# Side-chain changes in a minibinder against the methylmalonyl-CoA mutase C-terminal domain

The target is the C-terminal domain, or subunit, of a bacterial methylmalonyl-CoA mutase.

Target sequence: MEKKIRVLIAKPGLDGHDRGAKVVSKALRDAGMEVIYTGLRQTPEQIVKAAIQEDVDVIGLSILSGAHMSICKKVLDLMEENGIENIPVFVGGIIPEDDARELKKMGIKEVFGPGTPLSKIVERIKGLFAEV

Starting binder sequence: SGDREVENENVKRVVEIAREVVKKYSAEELSKNILPLKIVVNGIEYSVSVNVYERYGKYRIRVLILDDKNLYLVDMALEDFRAGKPFKIYKVQ

Backbone model:
Amino acid sequence: MEKKIRVLIAKPGLDGHDRGAKVVSKALRDAGMEVIYTGLRQTPEQIVKAAIQEDVDVIGLSILSGAHMSICKKVLDLMEENGIENIPVFVGGIIPEDDARELKKMGIKEVFGPGTPLSKIVERIKGLFAEV
Amino acid sequence: SGDREVENENVKRVVEIAREVVKKYSAEELSKNILPLKIVVNGIEYSVSVNVYERYGKYRIRVLILDDKNLYLVDMALEDFRAGKPFKIYKVQ
Repeated sequence: MEKKIRVLIAKPGLDGHDRGAKVVSKALRDAGMEVIYTGLRQTPEQIVKAAIQEDVDVIGLSILSGAHMSICKKVLDLMEENGIENIPVFVGGIIPEDDARELKKMGIKEVFGPGTPLSKIVERIKGLFAEV
Repeated sequence: SGDREVENENVKRVVEIAREVVKKYSAEELSKNILPLKIVVNGIEYSVSVNVYERYGKYRIRVLILDDKNLYLVDMALEDFRAGKPFKIYKVQ
């Protein structure tokens, strides 16, 4: 049978609000993906370790705290150090447009705001793997 | 961003209470630890988190406030927040 897309959903840093991450995780599961949700307050090191250990295809970061620039840079740097820089990283949260543009320049695949339809998130992730 | 500024007297009171609590901590302490609060105003319980982060070499504060349906945001320079300067409340959802 078809191999499921494995998605890691993480809330890094000092973020206590996980409703959006849980809703996104459910939508991805309903779409046939395998979702690993790490829970709150994961460090960038823990996220990258989990991504390796779970052999994930995609990393999704949910960041509401405002620390998205530093957290994302650290995650991407650690991914490069550990040889998994080819895994696409998506970021959702309260992220100004200027910051979203800079994150994409750093290597973040896509940035989603709070109002992004769940179906768009599902489509964007599935679209990455239609070529595999 | 797309968030809209709102007038909400209960949430304004929540932010003012959070501001008093924040006075007890240094910027460094706030940047290293989430400060979760539960604040009740007029019988409504608000879940609050205070986050301090750096942007362009300066500390900022983000106060996230959740009632049972809505998420509210205050985001401003930490220095201004501590000084008691006016704040704007945005509804995220």

All structures and binding changes described here are computational predictions, not measurements.

1. Leu64Tyr replaces a leucine on the binder's third strand that rests against target His17 and the target's own Leu64. Following this change, the target is predicted to be bound far worse than by the starting design, which remains the current lead. No reliable pose emerges, perhaps because the larger ring does not fit.

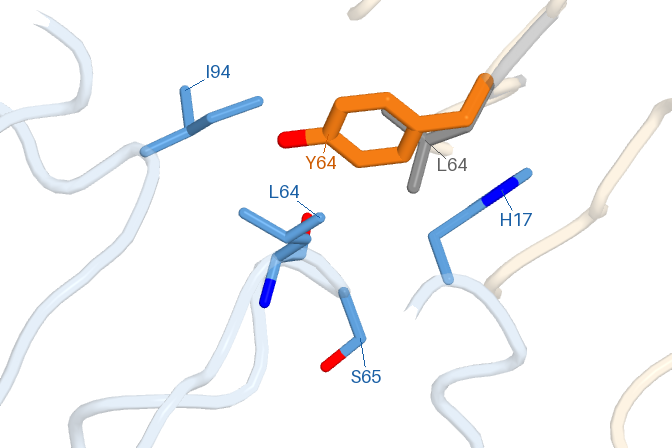
Leu64Tyr overlaid on the earlier pose, with the old side chain gray, the new one orange, and target His17, Leu64, Ser65 and Ile94 blue. Only one of the repeated predictions is pictured each time, with dashes for its possible hydrogen bonds; only those that persist from model to model count as bonds in the text.

2. Arg55Trp replaces a second-strand arginine that forms a salt bridge with target Asp99. The prediction for this variant is binding greatly weakened relative to the current lead. The binder cannot be placed with confidence; a bulky, rigid indole may be hard to accommodate beside this acidic surface.

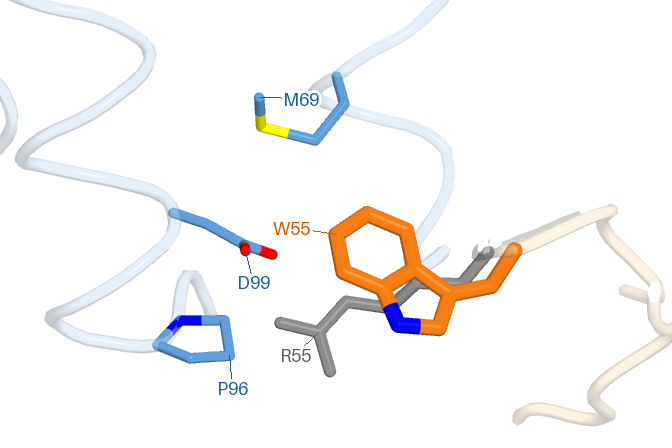
Arg55Trp overlaid on the earlier pose, with target Met69, Pro96 and Asp99.

3. Leu73Phe alters a fourth-strand residue that only grazes target Ile94. The resulting complex is predicted to be tighter, and this variant becomes the current lead. Phenylalanine lies against Ile94, probably covering nonpolar surface that leucine leaves open. Elsewhere, binder Arg55 gains target Met69 and Glu102, and binder Tyr56 hydrogen-bonds to Glu102, while contacts with target Asp15 and His17 lapse.

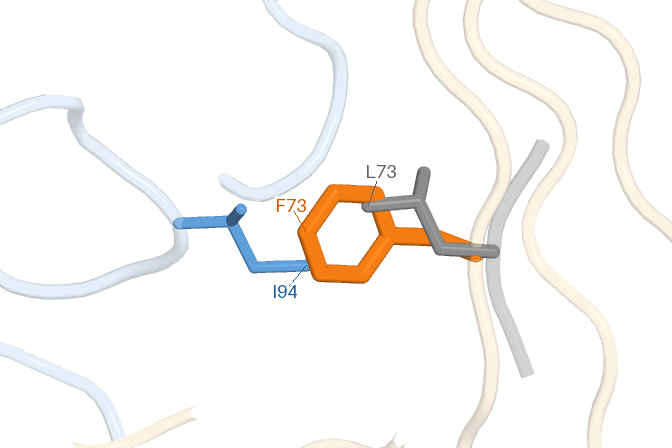
Leu73Phe with target Ile94.

4. Tyr53Met replaces a second-strand ring that lies on target Gly66 and Ala67. If we introduce it, we expect much looser binding than with the current lead. Methionine keeps only Gly66, and both links to target Glu102 disappear, though a backbone hydrogen bond to target Arg19 forms. A loop of such small residues probably suits a broad, flat partner.

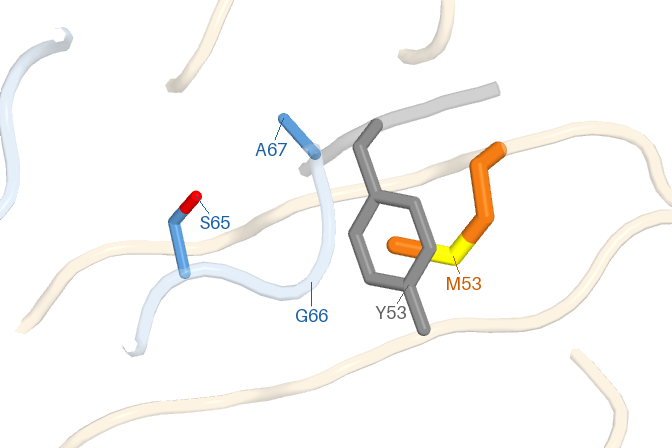
Tyr53Met with target Ser65, Gly66 and Ala67.

5. Leu66Met changes a third-strand residue in contact with target His17. With it, the binder is predicted to hold the target about as before, and the current lead stays. Methionine also meets His17 and seems an equivalent nonpolar partner, although the backbone of binder Asp68 loses its hydrogen bond to target Arg19.

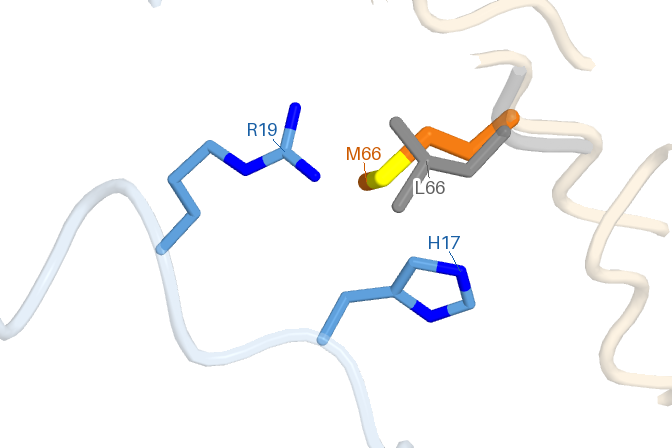
Leu66Met with target His17 and Arg19.

6. Ile34Asp alters a binder loop residue that touches target Leu14 and Arg41. Following this change, the target is predicted to be bound better, and the variant becomes the current lead. Aspartate keeps the Leu14 contact and forms a salt bridge with Arg41, so charge pairing is the likely gain.

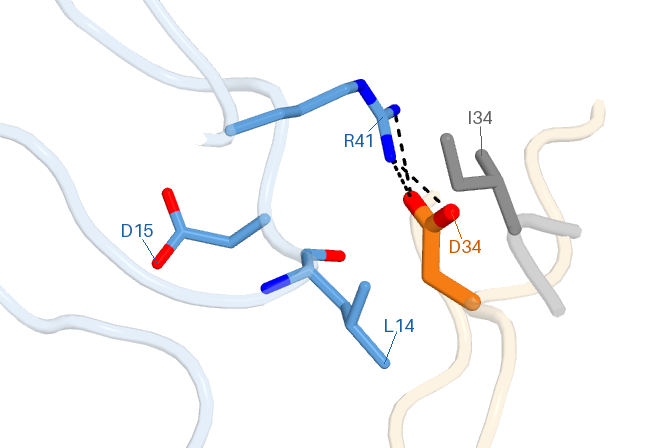
Ile34Asp with target Leu14, Asp15 and Arg41.

7. Tyr53His and Arg62Ile come together. Binder Tyr53 covers target Gly66 and Ala67; Arg62, on the third strand, hydrogen-bonds to the backbone of target Leu64 and Ile94 and lies along Ser65, Gly66 and Ile94. The computed verdict is binding greatly weakened relative to the current lead. No dependable pose results. Isoleucine cannot make arginine's hydrogen bonds, but this pair does not separate the two effects.

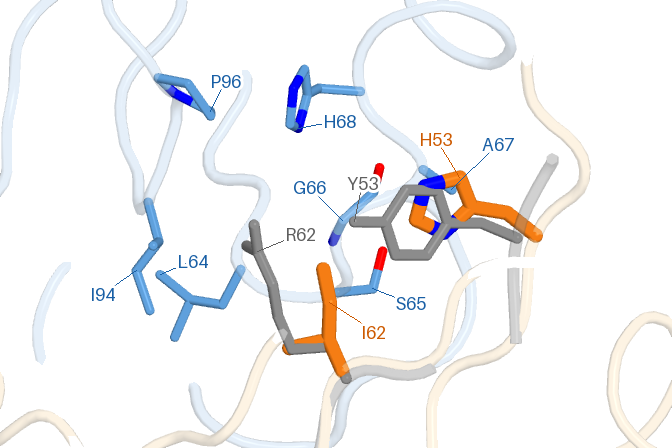
Tyr53His and Arg62Ile overlaid on the earlier pose, with target Leu64, Ser65, Gly66, Ala67 and Ile94.

8. Asp34Val replaces the binder aspartate that touches target Leu14 and pairs with Arg41. The modelled complex is likely looser than with the current lead. Valine retains Leu14 but offers no charge, supporting the inference that the salt bridge gives aspartate its advantage.

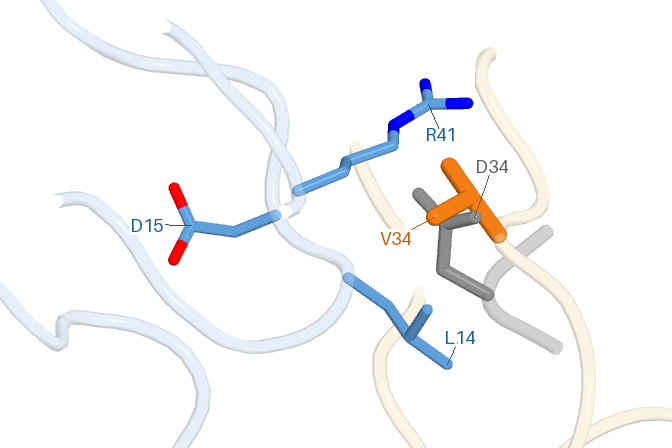
Asp34Val with target Leu14, Asp15 and Arg41.

9. Gly2Asn alters a binder loop position with no lasting target contact, while Arg55His replaces an arginine that touches target Met69 and pairs with Asp99 and Glu102. If we introduce both, we expect roughly steady binding, and the current lead stays. Asn2 remains unengaged. His55 sits against Asp99 and hydrogen-bonds to it, possibly offsetting the lost salt bridges.

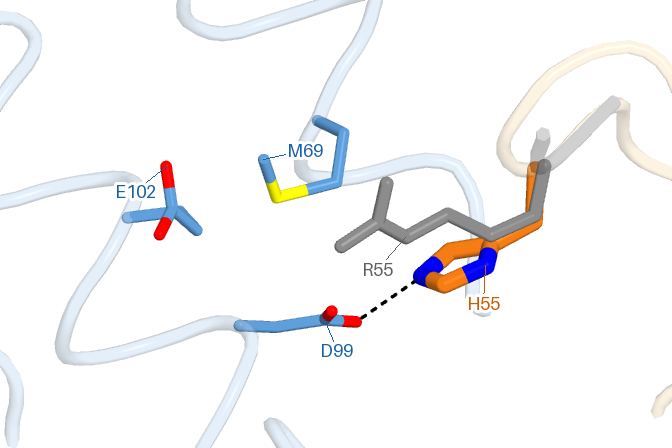
Arg55His with target Met69, Asp99 and Glu102.

10. Arg62Val replaces the binder arginine that bonds to the backbone of target Leu64 and Ile94. With it, the binder is predicted to bind far less avidly than the current lead. No trustworthy pose is found. Valine has neither the reach nor the side-chain donors to link these two target loops, which probably explains the loss.

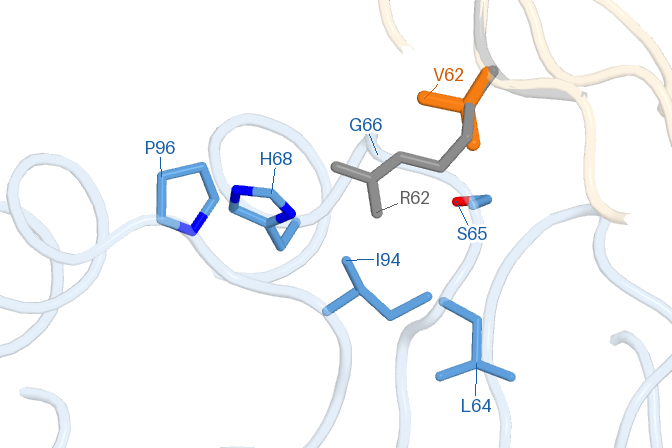
Arg62Val overlaid on the earlier pose, with target Leu64, Ser65, Gly66 and Ile94.

11. Tyr53Ser replaces the binder ring over target Gly66 and Ala67. Following this change, the target is predicted to be bound far worse than by the current lead. Serine scarcely reaches Gly66, and binder Arg55 parts from target Glu102. New contacts elsewhere, with target Asp99 and His17, apparently cannot replace the ring's packing.

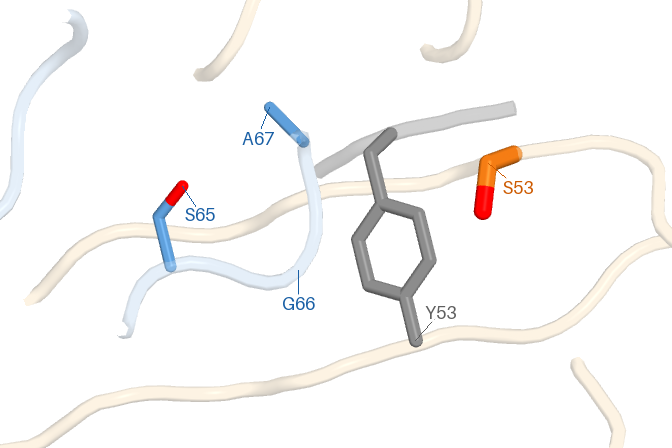
Tyr53Ser with target Ser65, Gly66 and Ala67.

12. Leu64Asn puts an amide where the binder's leucine meets target His17 and Leu64. The prediction is binding weakened relative to the current lead. Asparagine hydrogen-bonds to the backbone of target Leu64, and further hydrogen bonds form elsewhere, but the leucine's packing goes and binder Arg55 loses target Met69 and Glu102. A nonpolar fit seems worth more here than added polar contacts.

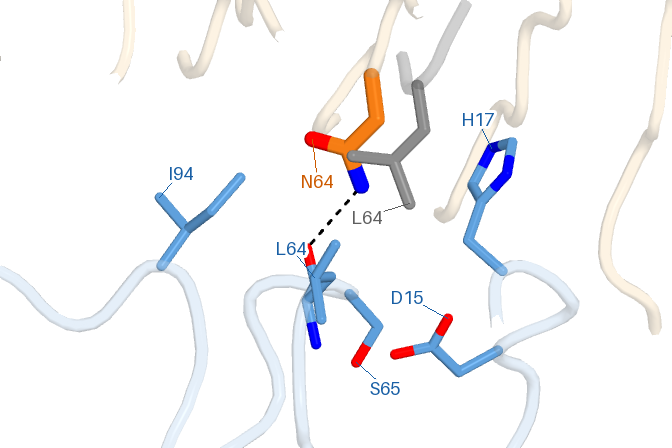
Leu64Asn with target Asp15, His17, Leu64, Ser65 and Ile94.

13. Arg55His, now alone, replaces the binder's partner for target Met69, Asp99 and Glu102. The modelled complex is likely about as tight as with the current lead, which is retained. Histidine again touches and hydrogen-bonds to Asp99, suggesting that a polar contact can stand in for the salt bridges.

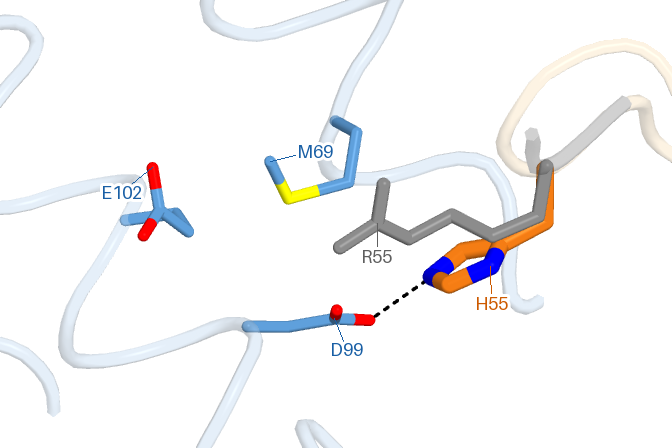
Arg55His with target Met69, Asp99 and Glu102.

14. Ser49Arg alters a second-strand serine that only skims the target from Leu14 to His17, while Phe73Leu replaces the binder ring on target Ile94. If we introduce both, we expect much looser binding than with the current lead. Arg49 reaches target Gly16 and His17 but lies near the positive Arg41, and Leu73 hardly meets Ile94. Repulsion and lost packing may both contribute; variant 3 supports a cost for Phe73Leu, but Ser49Arg is not isolated.

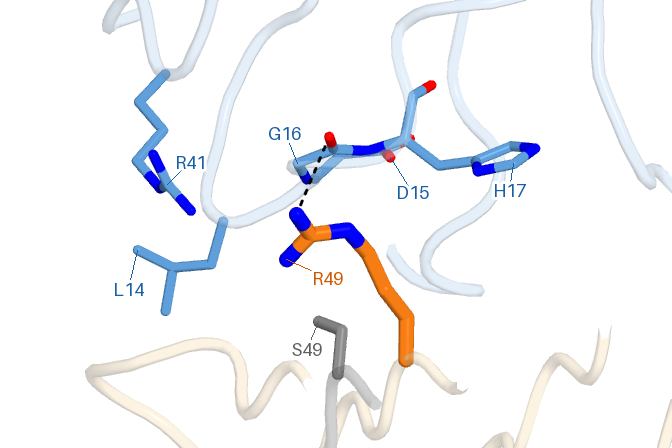
Ser49Arg with target Gly16, His17 and Arg41.

15. Asp34Gly replaces the binder's partner for target Leu14 and Arg41, and Leu66Glu replaces a leucine resting on target His17. With both, the binder is predicted to bind more avidly, and it becomes the current lead. Gly34 merely brushes Leu14, while Glu66 hydrogen-bonds to His17 and lies against target Arg19 in a salt bridge. Binder Ser49 also bonds to His17, and the backbone of binder Asp67 to Arg19. This network plausibly outweighs the lost Arg41 bridge, although neither change is tested alone.

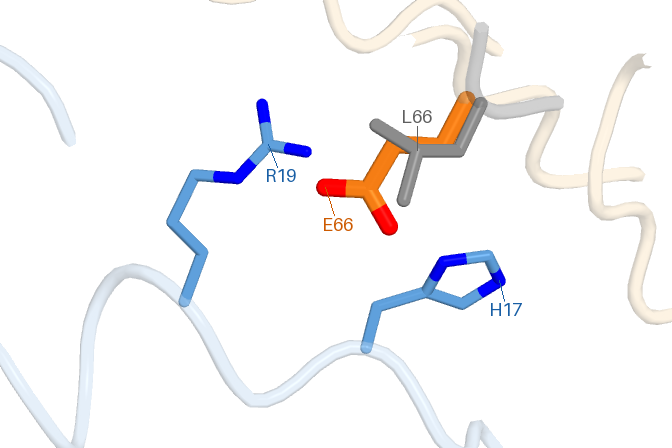
Leu66Glu with target His17 and Arg19.

16. Tyr53Ser, made in the new lead, again replaces the ring on target Gly66 and Ala67. Following this change, the target is predicted to be bound worse than by the current lead. Serine now hydrogen-bonds to the Gly66 backbone and touches Ala67, while binder Arg55 and Tyr56 give up target Glu102 for other contacts. The hydrogen bond apparently does not repay the lost aromatic surface.

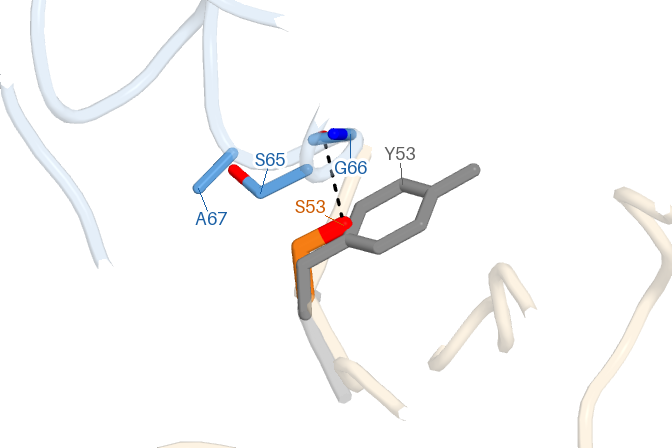
Tyr53Ser with target Ser65, Gly66 and Ala67.

17. Ser31Glu changes a residue on the binder's second helix that has only marginal contact with target Leu14. The computed verdict is binding essentially unchanged, so the current lead stays. Glu31 finds no lasting partner and probably lies too far out to matter, although binder Glu66 gains packing against target His17.

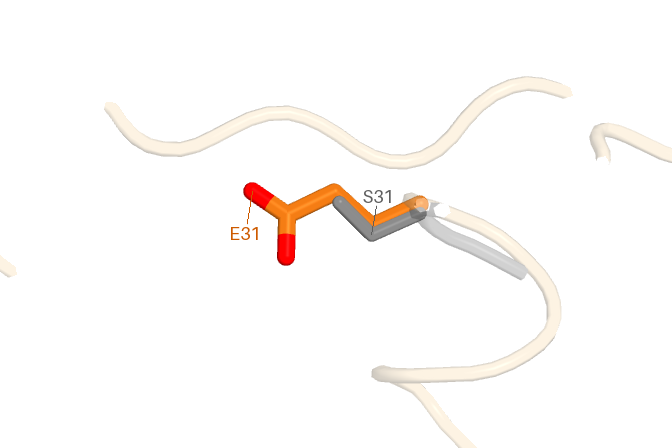
Ser31Glu, with no target residue near enough to be drawn.

The best design is variant 15, which carries Ile34Gly, Leu66Glu and Leu73Phe relative to the start. It is predicted to bind far better than the starting design, with a confidently modelled interface.

Final binder sequence: SGDREVENENVKRVVEIAREVVKKYSAEELSKNGLPLKIVVNGIEYSVSVNVYERYGKYRIRVLIEDDKNLYFVDMALEDFRAGKPFKIYKVQ

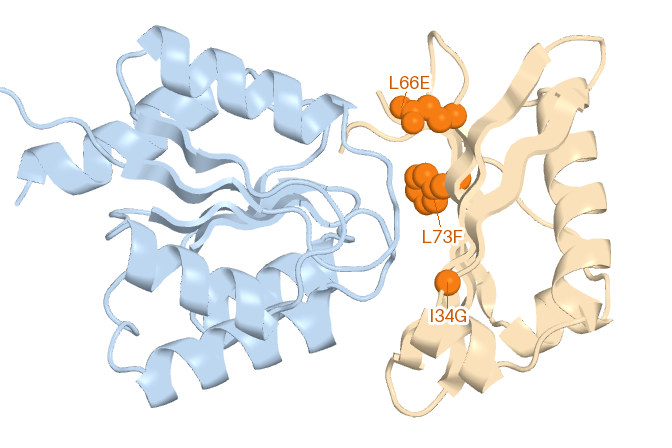
The final complex, with the target pale blue, the binder pale orange and side chains that differ from the start as orange spheres.

Against this target, the predictions favor an interface carried by the binder's strands. Position 62 calls for arginine, which reaches the backbone of target Leu64 and Ile94. Position 53 suits a tyrosine ring over target Gly66 and Ala67, binder position 64 a medium-sized aliphatic side chain, and position 73 phenylalanine against target Ile94.

Around this core, the predictions favor complementary polar groups. Arginine or histidine serves at binder position 55, facing target Asp99. Aspartate at 34, facing target Arg41, is preferred to isoleucine or valine, yet the best combination has glycine there and glutamate at 66, facing target His17 and Arg19. The predictions disfavor short branched residues at binder position 62, loss of the ring at 53, tyrosine or asparagine at 64, tryptophan at 55 and, less certainly, a positive charge at 49 near target Arg41.